Antibody swaps against the PH domain of human Docking protein 3

The antibody Fv studied here covers a face of beta strands on the PH domain of human Docking protein 3, along with the loops around it. Aromatic and aliphatic side chains lie exposed on the strands, with acidic and basic ones scattered beside them.

Target sequence: PIKDGILYQQHVKFGKKCWRKVWALLYAGGPSGVARLESWEVRDGGLGAAGDRSAGPGRRGERRVIRLADCVSVLPADGESCPRDTGAFLLTTTERSHLLAAQHRQAWMGPICQLAF

Starting antibody: VH: EVQLQESGPSLVKPSQTLSLTCSVTGDSRSLDFLSWIRKFPGNKLEYMGYIDFDGDTYYHPSLKSRISITRDTSKNQYYLQLNSVTTEDTATYYCASVGGSVWGAGTTVTVSS VL: DIVLTQSPATLSVTPGDSVSLSCRASQSVDKFLHWYQQKSHESPRLLIKYATSLESGIPSRFSGSGSGTDFTLSINSVETEDFGMYFCQQFDPGLSTFGGGTKLEIK

Folding the sequences together gives this model.
Amino acid sequence: PIKDGILYQQHVKFGKKCWRKVWALLYAGGPSGVARLESWEVRDGGLGAAGDRSAGPGRRGERRVIRLADCVSVLPADGESCPRDTGAFLLTTTERSHLLAAQHRQAWMGPICQLAF
Amino acid sequence: EVQLQESGPSLVKPSQTLSLTCSVTGDSRSLDFLSWIRKFPGNKLEYMGYIDFDGDTYYHPSLKSRISITRDTSKNQYYLQLNSVTTEDTATYYCASVGGSVWGAGTTVTVSS
Amino acid sequence: DIVLTQSPATLSVTPGDSVSLSCRASQSVDKFLHWYQQKSHESPRLLIKYATSLESGIPSRFSGSGSGTDFTLSINSVETEDFGMYFCQQFDPGLSTFGGGTKLEIK
């Protein structure tokens, strides 16, 4: 991957907007696959393997993939409520929009835009 | 580019608190996590824990009762505090970025009376 | 805890030899395994991330393979600067752990 780190993805649960912490990997296209953004939910809550609750990038959730060939736009999303010390951006694909937040959103938006367009 | 450097005492007495500082220079906005890792005599590495940019912490379960990782974002500094040390805490202590691309030089701490 | 078992503990070779170092995980870590080199009195140096991705600035004679539980670091034509300790680290989001290391030494 050409970039990795924490992102937050917005989702709706029981009619409320929530932020899901994910570990994200950005791939340029190549032998390993197409240009894409992979993410795994960083699960919080419940007892871990050591019998203790952990809030960190501990247990890995289900893998999710956004193909960059499907991206239509990547724009800042100023005015969105987002996690502390993050900036939001909207990644729109042919199928849906993904509202994301990052500590340094331009560090993600720049490479995504370069690979998608 | 980011550089990391550990600082703190090289000798701590048993039952006291070990306090270390990790100073960050360069483009600190590229750090998502700051980890503390130690290397024991005999070349065993232990991941002690981390603090992310949100201030959320994760600690090794064996250390959870004694460890605190904190930060001061205005100073670009991260701190490790380990309470109630014993001779078994003698090690070289490192701070590192998550993913391991940047490490500090390490600081050796001896716990001895 | 996920236990990483590295073998052999010591590997004695002549410069120019090609070698493989093993890291086995007690349970699957998918691709979340990194390889480090550590020479005497130095900090660890990241070689391979996510099992197979060569870190920027690392010579192409280093390569990584495997996924799940069995991982290999390969060095094609060992050079004199390659002698030292090699560690694997699992980073399957959870408790990170390190292997016990393999010492690569001159024969």

Every structure and every verdict on binding below is predicted by computer, not measured. Antibody residues carry H: for the heavy chain or L: for the light chain, and target residues have no prefix. Numbering runs sequentially along each chain and follows no antibody scheme.

In the starting model, H:F33, H:V98 and L:F91 gather around the target's W23, and L:Y50 hydrogen-bonds to it. H:F53 lies against I6 and Y8, and L:F32 against W40 and R60. Salt bridges link the antibody to K21, E38, R60 and D85. This design is the first running best. Each step makes its swaps on the running best and is judged against it.

Step 1. Swapping Y to D at position H:58 and F to N at position L:91 leaves the design about level in silico. Neither side chain at H:58 keeps a lasting hold on the target. L:N91 gives up the phenylalanine's contact with W23 and only grazes R60. Elsewhere, H:R29 gains a hydrogen bond to H104, H:D32 gains one to Q103, and L:D92 settles against R60, which may offset the loss. Neither swap is kept.

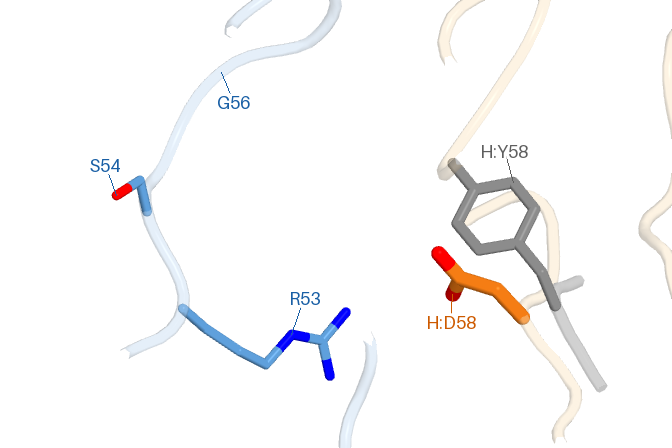
Y to D at position H:58 is shown with R53, S54 and G56, with the old side chain gray, the new one orange and target residues blue. These views use one predicted model apiece and draw its polar contacts as dashes; only those that persist from model to model count as bonds in the text.

Step 2. With Y to L at position H:50, the design roughly matches the running best in silico. This CDR-H2 position has no consistent target contact before or after, which may be why it tolerates the smaller side chain. The antibody shifts on the target and L:F91 picks up a backbone hydrogen bond with R60, but the starting design stays in place.

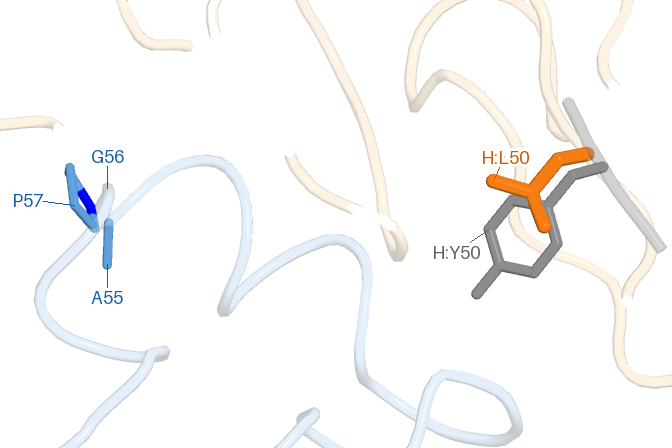
Y to L at position H:50 appears with A55, G56 and P57.

Step 3. L to N at position H:31, together with F to K at position H:53, underperforms by a wide margin in silico. H:L31 only brushes Q103, whereas the H:F53 ring nestles among I6, Y8, T86 and Q103. The variant cannot be placed reliably on the target, so its contacts are unknown. Putting a charge against the greasy I6 and Y8 is the likelier cause, although the swaps are not tested separately. Both are dropped.

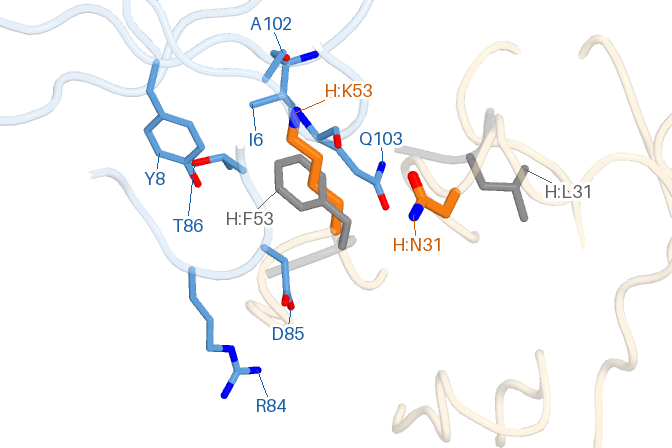
F to K at position H:53 and L to N at position H:31 are overlaid on the earlier pose, near I6, Y8, T86 and Q103.

Step 4. D to L at position H:54 outperforms the running best in silico. The aspartate, in CDR-H2, hydrogen-bonds to Y8 and has a backbone hydrogen bond with R84. The leucine instead rests against both residues. A tyrosine ring and an arginine stem offer nonpolar surface, which plausibly suits leucine, and removing a negative charge near D85 may also help. H:L54 is carried forward.

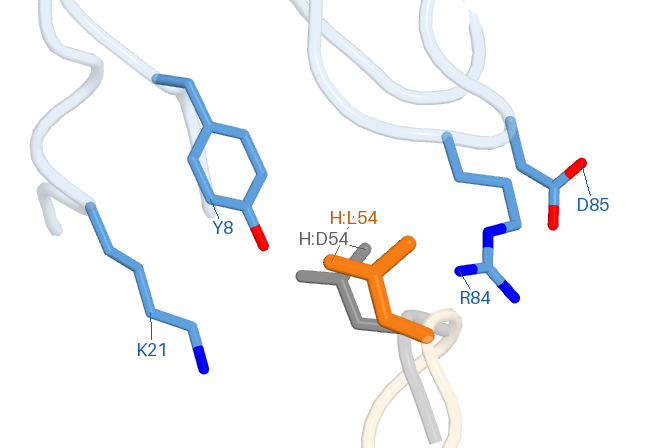
D to L at position H:54 is drawn with Y8, K21, R84 and D85.

Step 5. After F to Q at position L:32, the design underperforms heavily in silico. This CDR-L1 phenylalanine leans on W40 and R60, and with glutamine no trustworthy pose emerges. An aromatic ring can pair with both a tryptophan and the flat, charged end of an arginine, a job that a flexible amide probably does poorly. The swap is discarded.

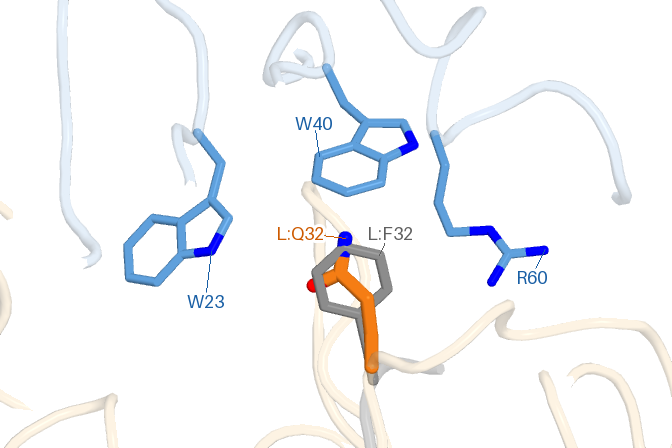
F to Q at position L:32 is shown beside W23, W40 and R60.

Step 6. Combining D to Y at position H:56 with L to Q at position L:95 gives a design that outperforms in silico. H:D56, initially salt-bridged to K21, hardly reaches it in the running best, and the tyrosine lies against G46 and L47 in a target loop. In CDR-L3, the contact at L:95 moves from P57 to R59. New hydrogen bonds join H:D32 to Q103 and H:Y50 to D44, although H:L54 leaves Y8 and H:D52 comes near the like-charged D44. Broader contact with the loop may explain the gain, but neither swap can be credited alone. Both join the running best.

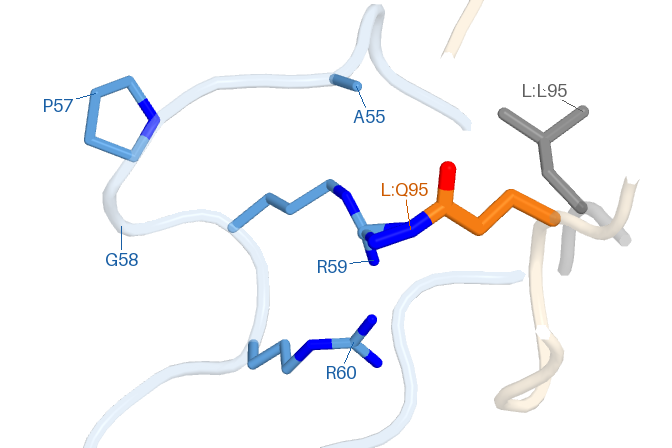
L to Q at position L:95 appears with P57, G58, R59 and R60.

Step 7. D to N at position H:32 and F to Y at position L:32 together underperform severely in silico. In the running best, H:D32 sits against I6 and hydrogen-bonds to its backbone and to Q103, while L:F32 meets W40 and R60. The variant has no dependable placement. Both swaps look conservative, one removing a charge and the other adding a hydroxyl, yet either or both could be responsible. Neither is retained.

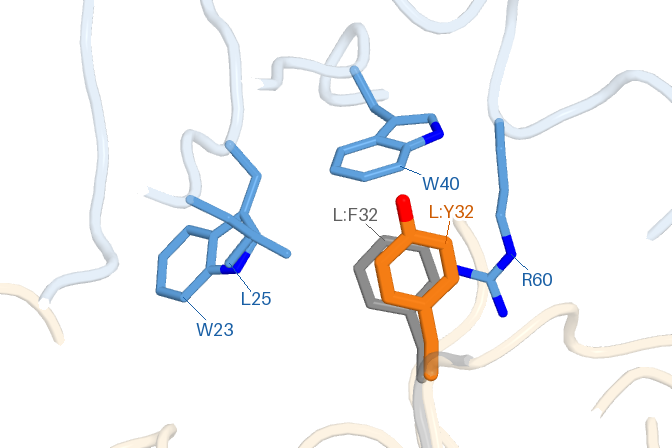
F to Y at position L:32 is superimposed on the earlier pose, with W23, L25, W40 and R60.

Step 8. The design with L to Y at position H:54 and S to D at position L:53 greatly underperforms in silico. H:L54 now fits against L47 and R84, and L:S53 just skims P1. The prediction does not settle on a pose for the variant. Tyrosine may be too bulky for the leucine's place, or the new charge in CDR-L2 may be unwelcome, and this step cannot tell which. The running best stands.

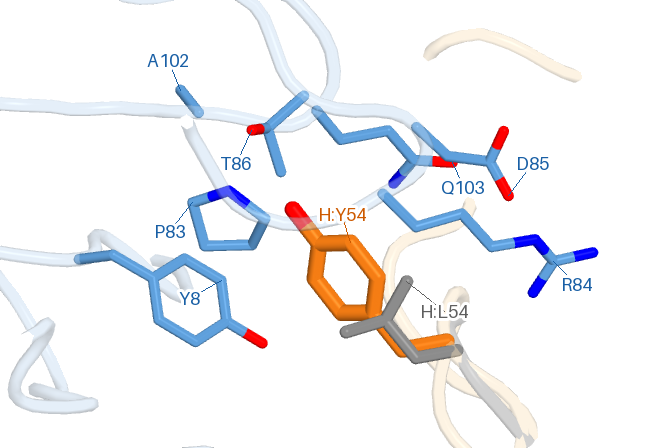
L to Y at position H:54 is laid over the earlier pose, near Y8, R84, D85 and Q103.

Step 9. On its own, F to L at position H:53 underperforms by a large margin in silico. The phenylalanine spans I6, Y8, D85, T86 and Q103, while leucine reaches only Y8 and Q103. H:L31 and H:D32 lose their hydrogen bonds with Q103, and H:F33 trades W23 for K21. Being hydrophobic is apparently not enough here, since the broad ring seems to seat the neighboring CDR-H1 as well. H:F53 stays.

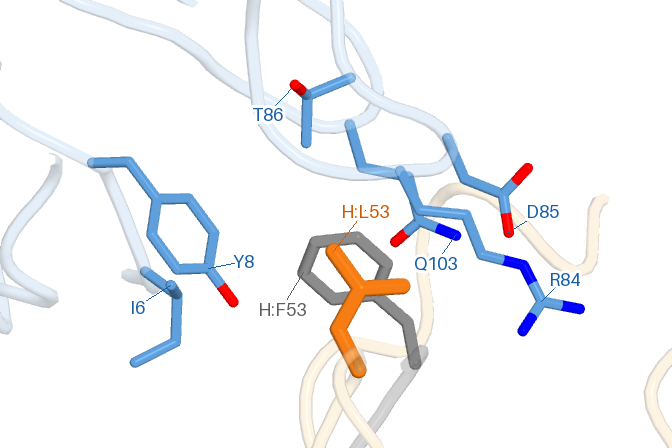
F to L at position H:53 is shown among I6, Y8, D85, T86 and Q103.

Step 10. Pairing D to Y at position H:32 with D to W at position H:52 underperforms sharply in silico. The first aspartate supplies hydrogen bonds to the I6 backbone and Q103, and the second a salt bridge to K21. With the aromatics in, the antibody's position is uncertain. Lost polar bonds and added bulk probably outweigh any relief of repulsion between H:D52 and D44, though each swap's share is unknown. Both are set aside.

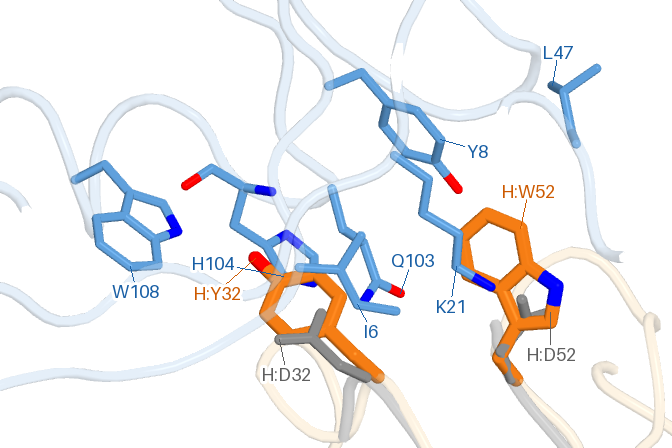
D to Y at position H:32 and D to W at position H:52 are overlaid on the earlier pose, with I6, K21, L47 and Q103.

Step 11. S to K at position L:53 underperforms badly in silico. The serine makes only glancing contact with P1, and the lysine lies more fully against it. H:L54 regains Y8, but H:L31 and H:D32 lose their hydrogen bonds with Q103, and H:F53 parts from D85. The longer side chain may nudge the whole Fv, so that a local gain for the light chain costs the heavy chain its fit. The serine is kept.

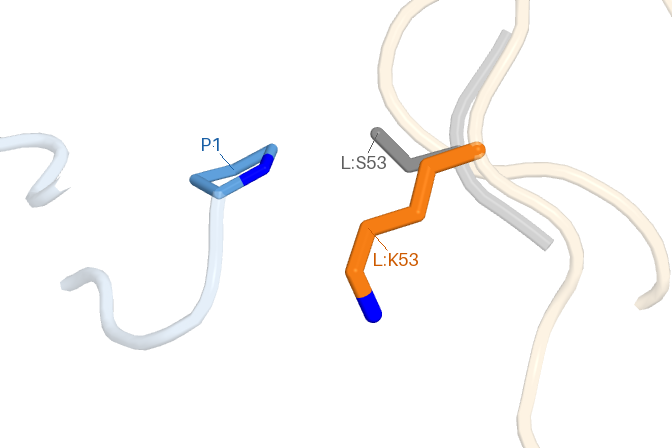
S to K at position L:53 is drawn next to P1.

Step 12. When S to Y at position H:30 accompanies Y to A at position L:50, the design underperforms by a long way in silico. H:S30 has no regular partner on the target. L:Y50, in CDR-L2, covers P1, D4 and L25 and hydrogen-bonds to D4 and W23. No reliable pose is found for the variant. Alanine has neither ring nor hydroxyl, making it the stronger suspect, though the added tyrosine could contribute. Neither swap goes forward.

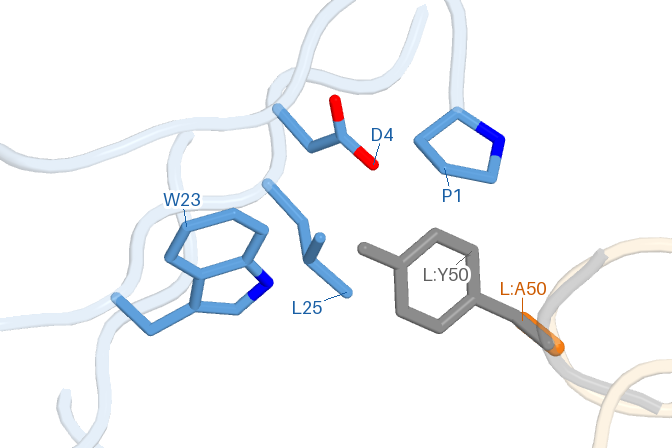
Y to A at position L:50 is superimposed on the earlier pose, beside P1, D4, W23 and L25.

Step 13. Q to F at position L:27 plus F to I at position L:32 strongly underperforms in silico. L:Q27 makes no sustained contact, whereas L:F32 engages W40 and R60. The variant's pose is too uncertain to read. Branched isoleucine may be a poor stand-in for a flat ring, in keeping with step 5, but an effect from L:27 cannot be excluded. The running best is unchanged.

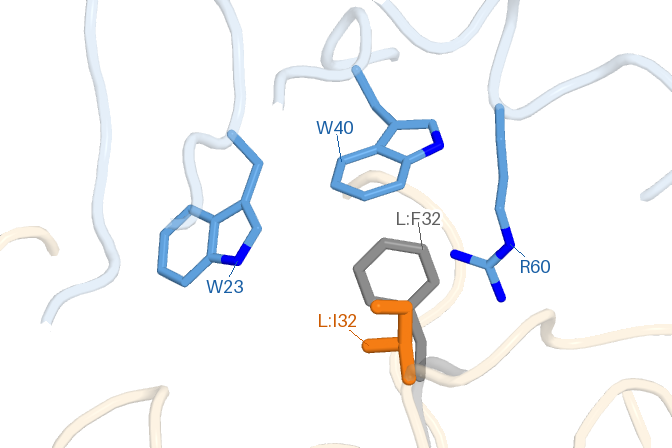
F to I at position L:32 appears with W23, W40 and R60.

Step 14. A design carrying Y to K at position H:50 and F to L at position H:53 underperforms heavily in silico. H:Y50, free of steady contacts in step 2, now touches and hydrogen-bonds to D44. Lysine forms no lasting contact despite its complementary charge. H:L53 holds only Q103, the CDR-H1 hydrogen bonds with Q103 disappear, and H:L54 loses L47. Step 9 shows that the leucine alone can cause a large drop, so the lysine's cost is unclear. Both swaps are dropped.

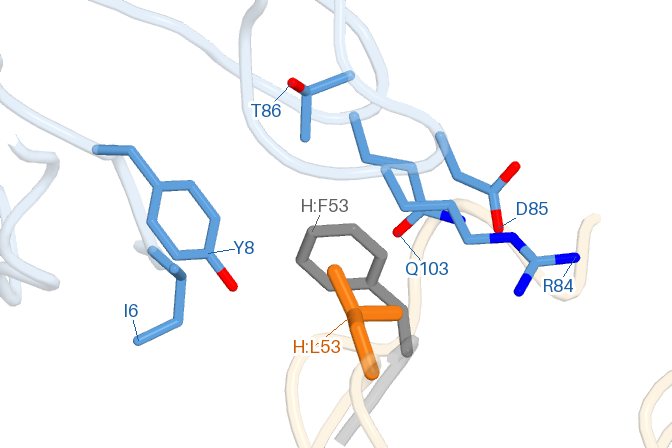
F to L at position H:53 is drawn with I6, Y8, T86 and Q103.

Step 15. With F to W at position L:32, the design underperforms in silico. Tryptophan keeps the contacts with W40 and R60 and adds W23, and L:K31 is no longer close to the like-charged R36. Across the interface, however, H:F53 loses I6. The setback is milder than with glutamine, suggesting that an aromatic ring suits the site but a larger one disturbs the overall fit. L:F32 remains.

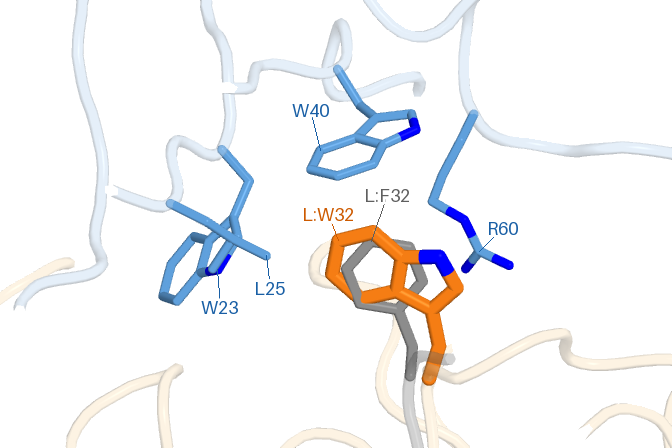
F to W at position L:32 is shown with W23, L25, W40 and R60.

Step 16. F to G at position L:32 underperforms by a wide margin in silico. Lacking a side chain, glycine lets go of W40 and R60. The heavy chain also loses the hydrogen bonds from H:L31 and H:D32 to Q103, and the contact between H:F53 and D85. The light-chain ring therefore seems to help orient the entire Fv. The swap is not kept.

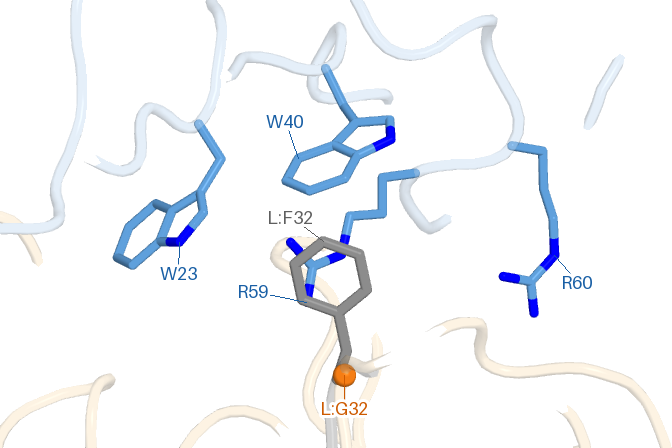
F to G at position L:32 appears beside W23, W40, R59 and R60.

Step 17. Swapping F to L at position H:33 yields a design that outperforms in silico. Both side chains sit against I6 and W23, so the contacts do not explain the gain. The smaller leucine may simply fit more comfortably between them. It is carried forward.

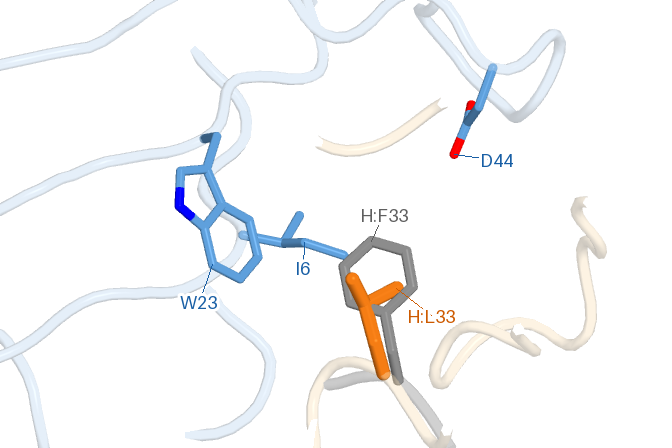
F to L at position H:33 is drawn with I6, W23 and D44.

The design from step 17 is the best overall. It far outperforms the start in silico, and its interface is predicted with confidence. It carries F to L at position H:33, D to L at position H:54, D to Y at position H:56 and L to Q at position L:95.

Final antibody: VH: EVQLQESGPSLVKPSQTLSLTCSVTGDSRSLDLLSWIRKFPGNKLEYMGYIDFLGYTYYHPSLKSRISITRDTSKNQYYLQLNSVTTEDTATYYCASVGGSVWGAGTTVTVSS VL: DIVLTQSPATLSVTPGDSVSLSCRASQSVDKFLHWYQQKSHESPRLLIKYATSLESGIPSRFSGSGSGTDFTLSINSVETEDFGMYFCQQFDPGQSTFGGGTKLEIK

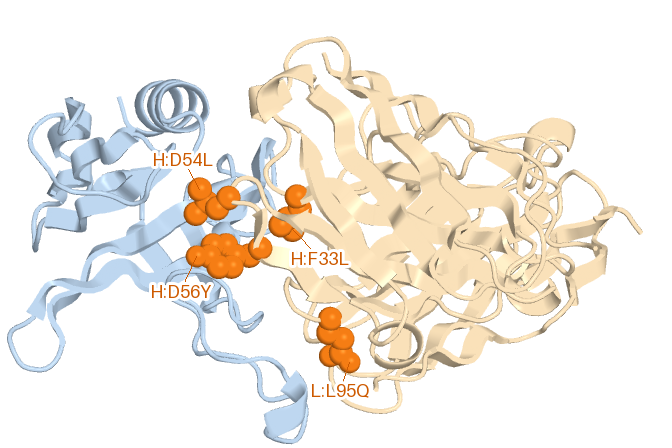
The final complex is shown with the target pale blue, the antibody pale orange and the side chains that differ from the start as orange spheres.

Against this target, the predictions favor phenylalanine at H:53, spanning I6, Y8 and the loop residues around Q103, and at L:32, against W40 and R60. Single swaps support both. They favor leucine over phenylalanine at H:33, beside I6 and W23, and over aspartate at H:54, beside L47 and R84. Tyrosine at H:56 and glutamine at L:95 are favored as a pair.

The models also support keeping L:Y50 for D4 and W23, H:D32 for the I6 backbone and Q103, and H:D52 for K21, though this evidence comes from combined swaps. L:K31 pairs with E38, and L:D92 with R53 and R60, in salt bridges that no swap tests directly.

The predictions disfavor shrinking either key phenylalanine, making it polar, enlarging the ring at L:32, or replacing the small serine at L:53 with lysine. Above all, they favor side chains sized to keep both chains seated together, and an extra contact on one chain can be a poor trade if the other loses its hold on I6 or Q103.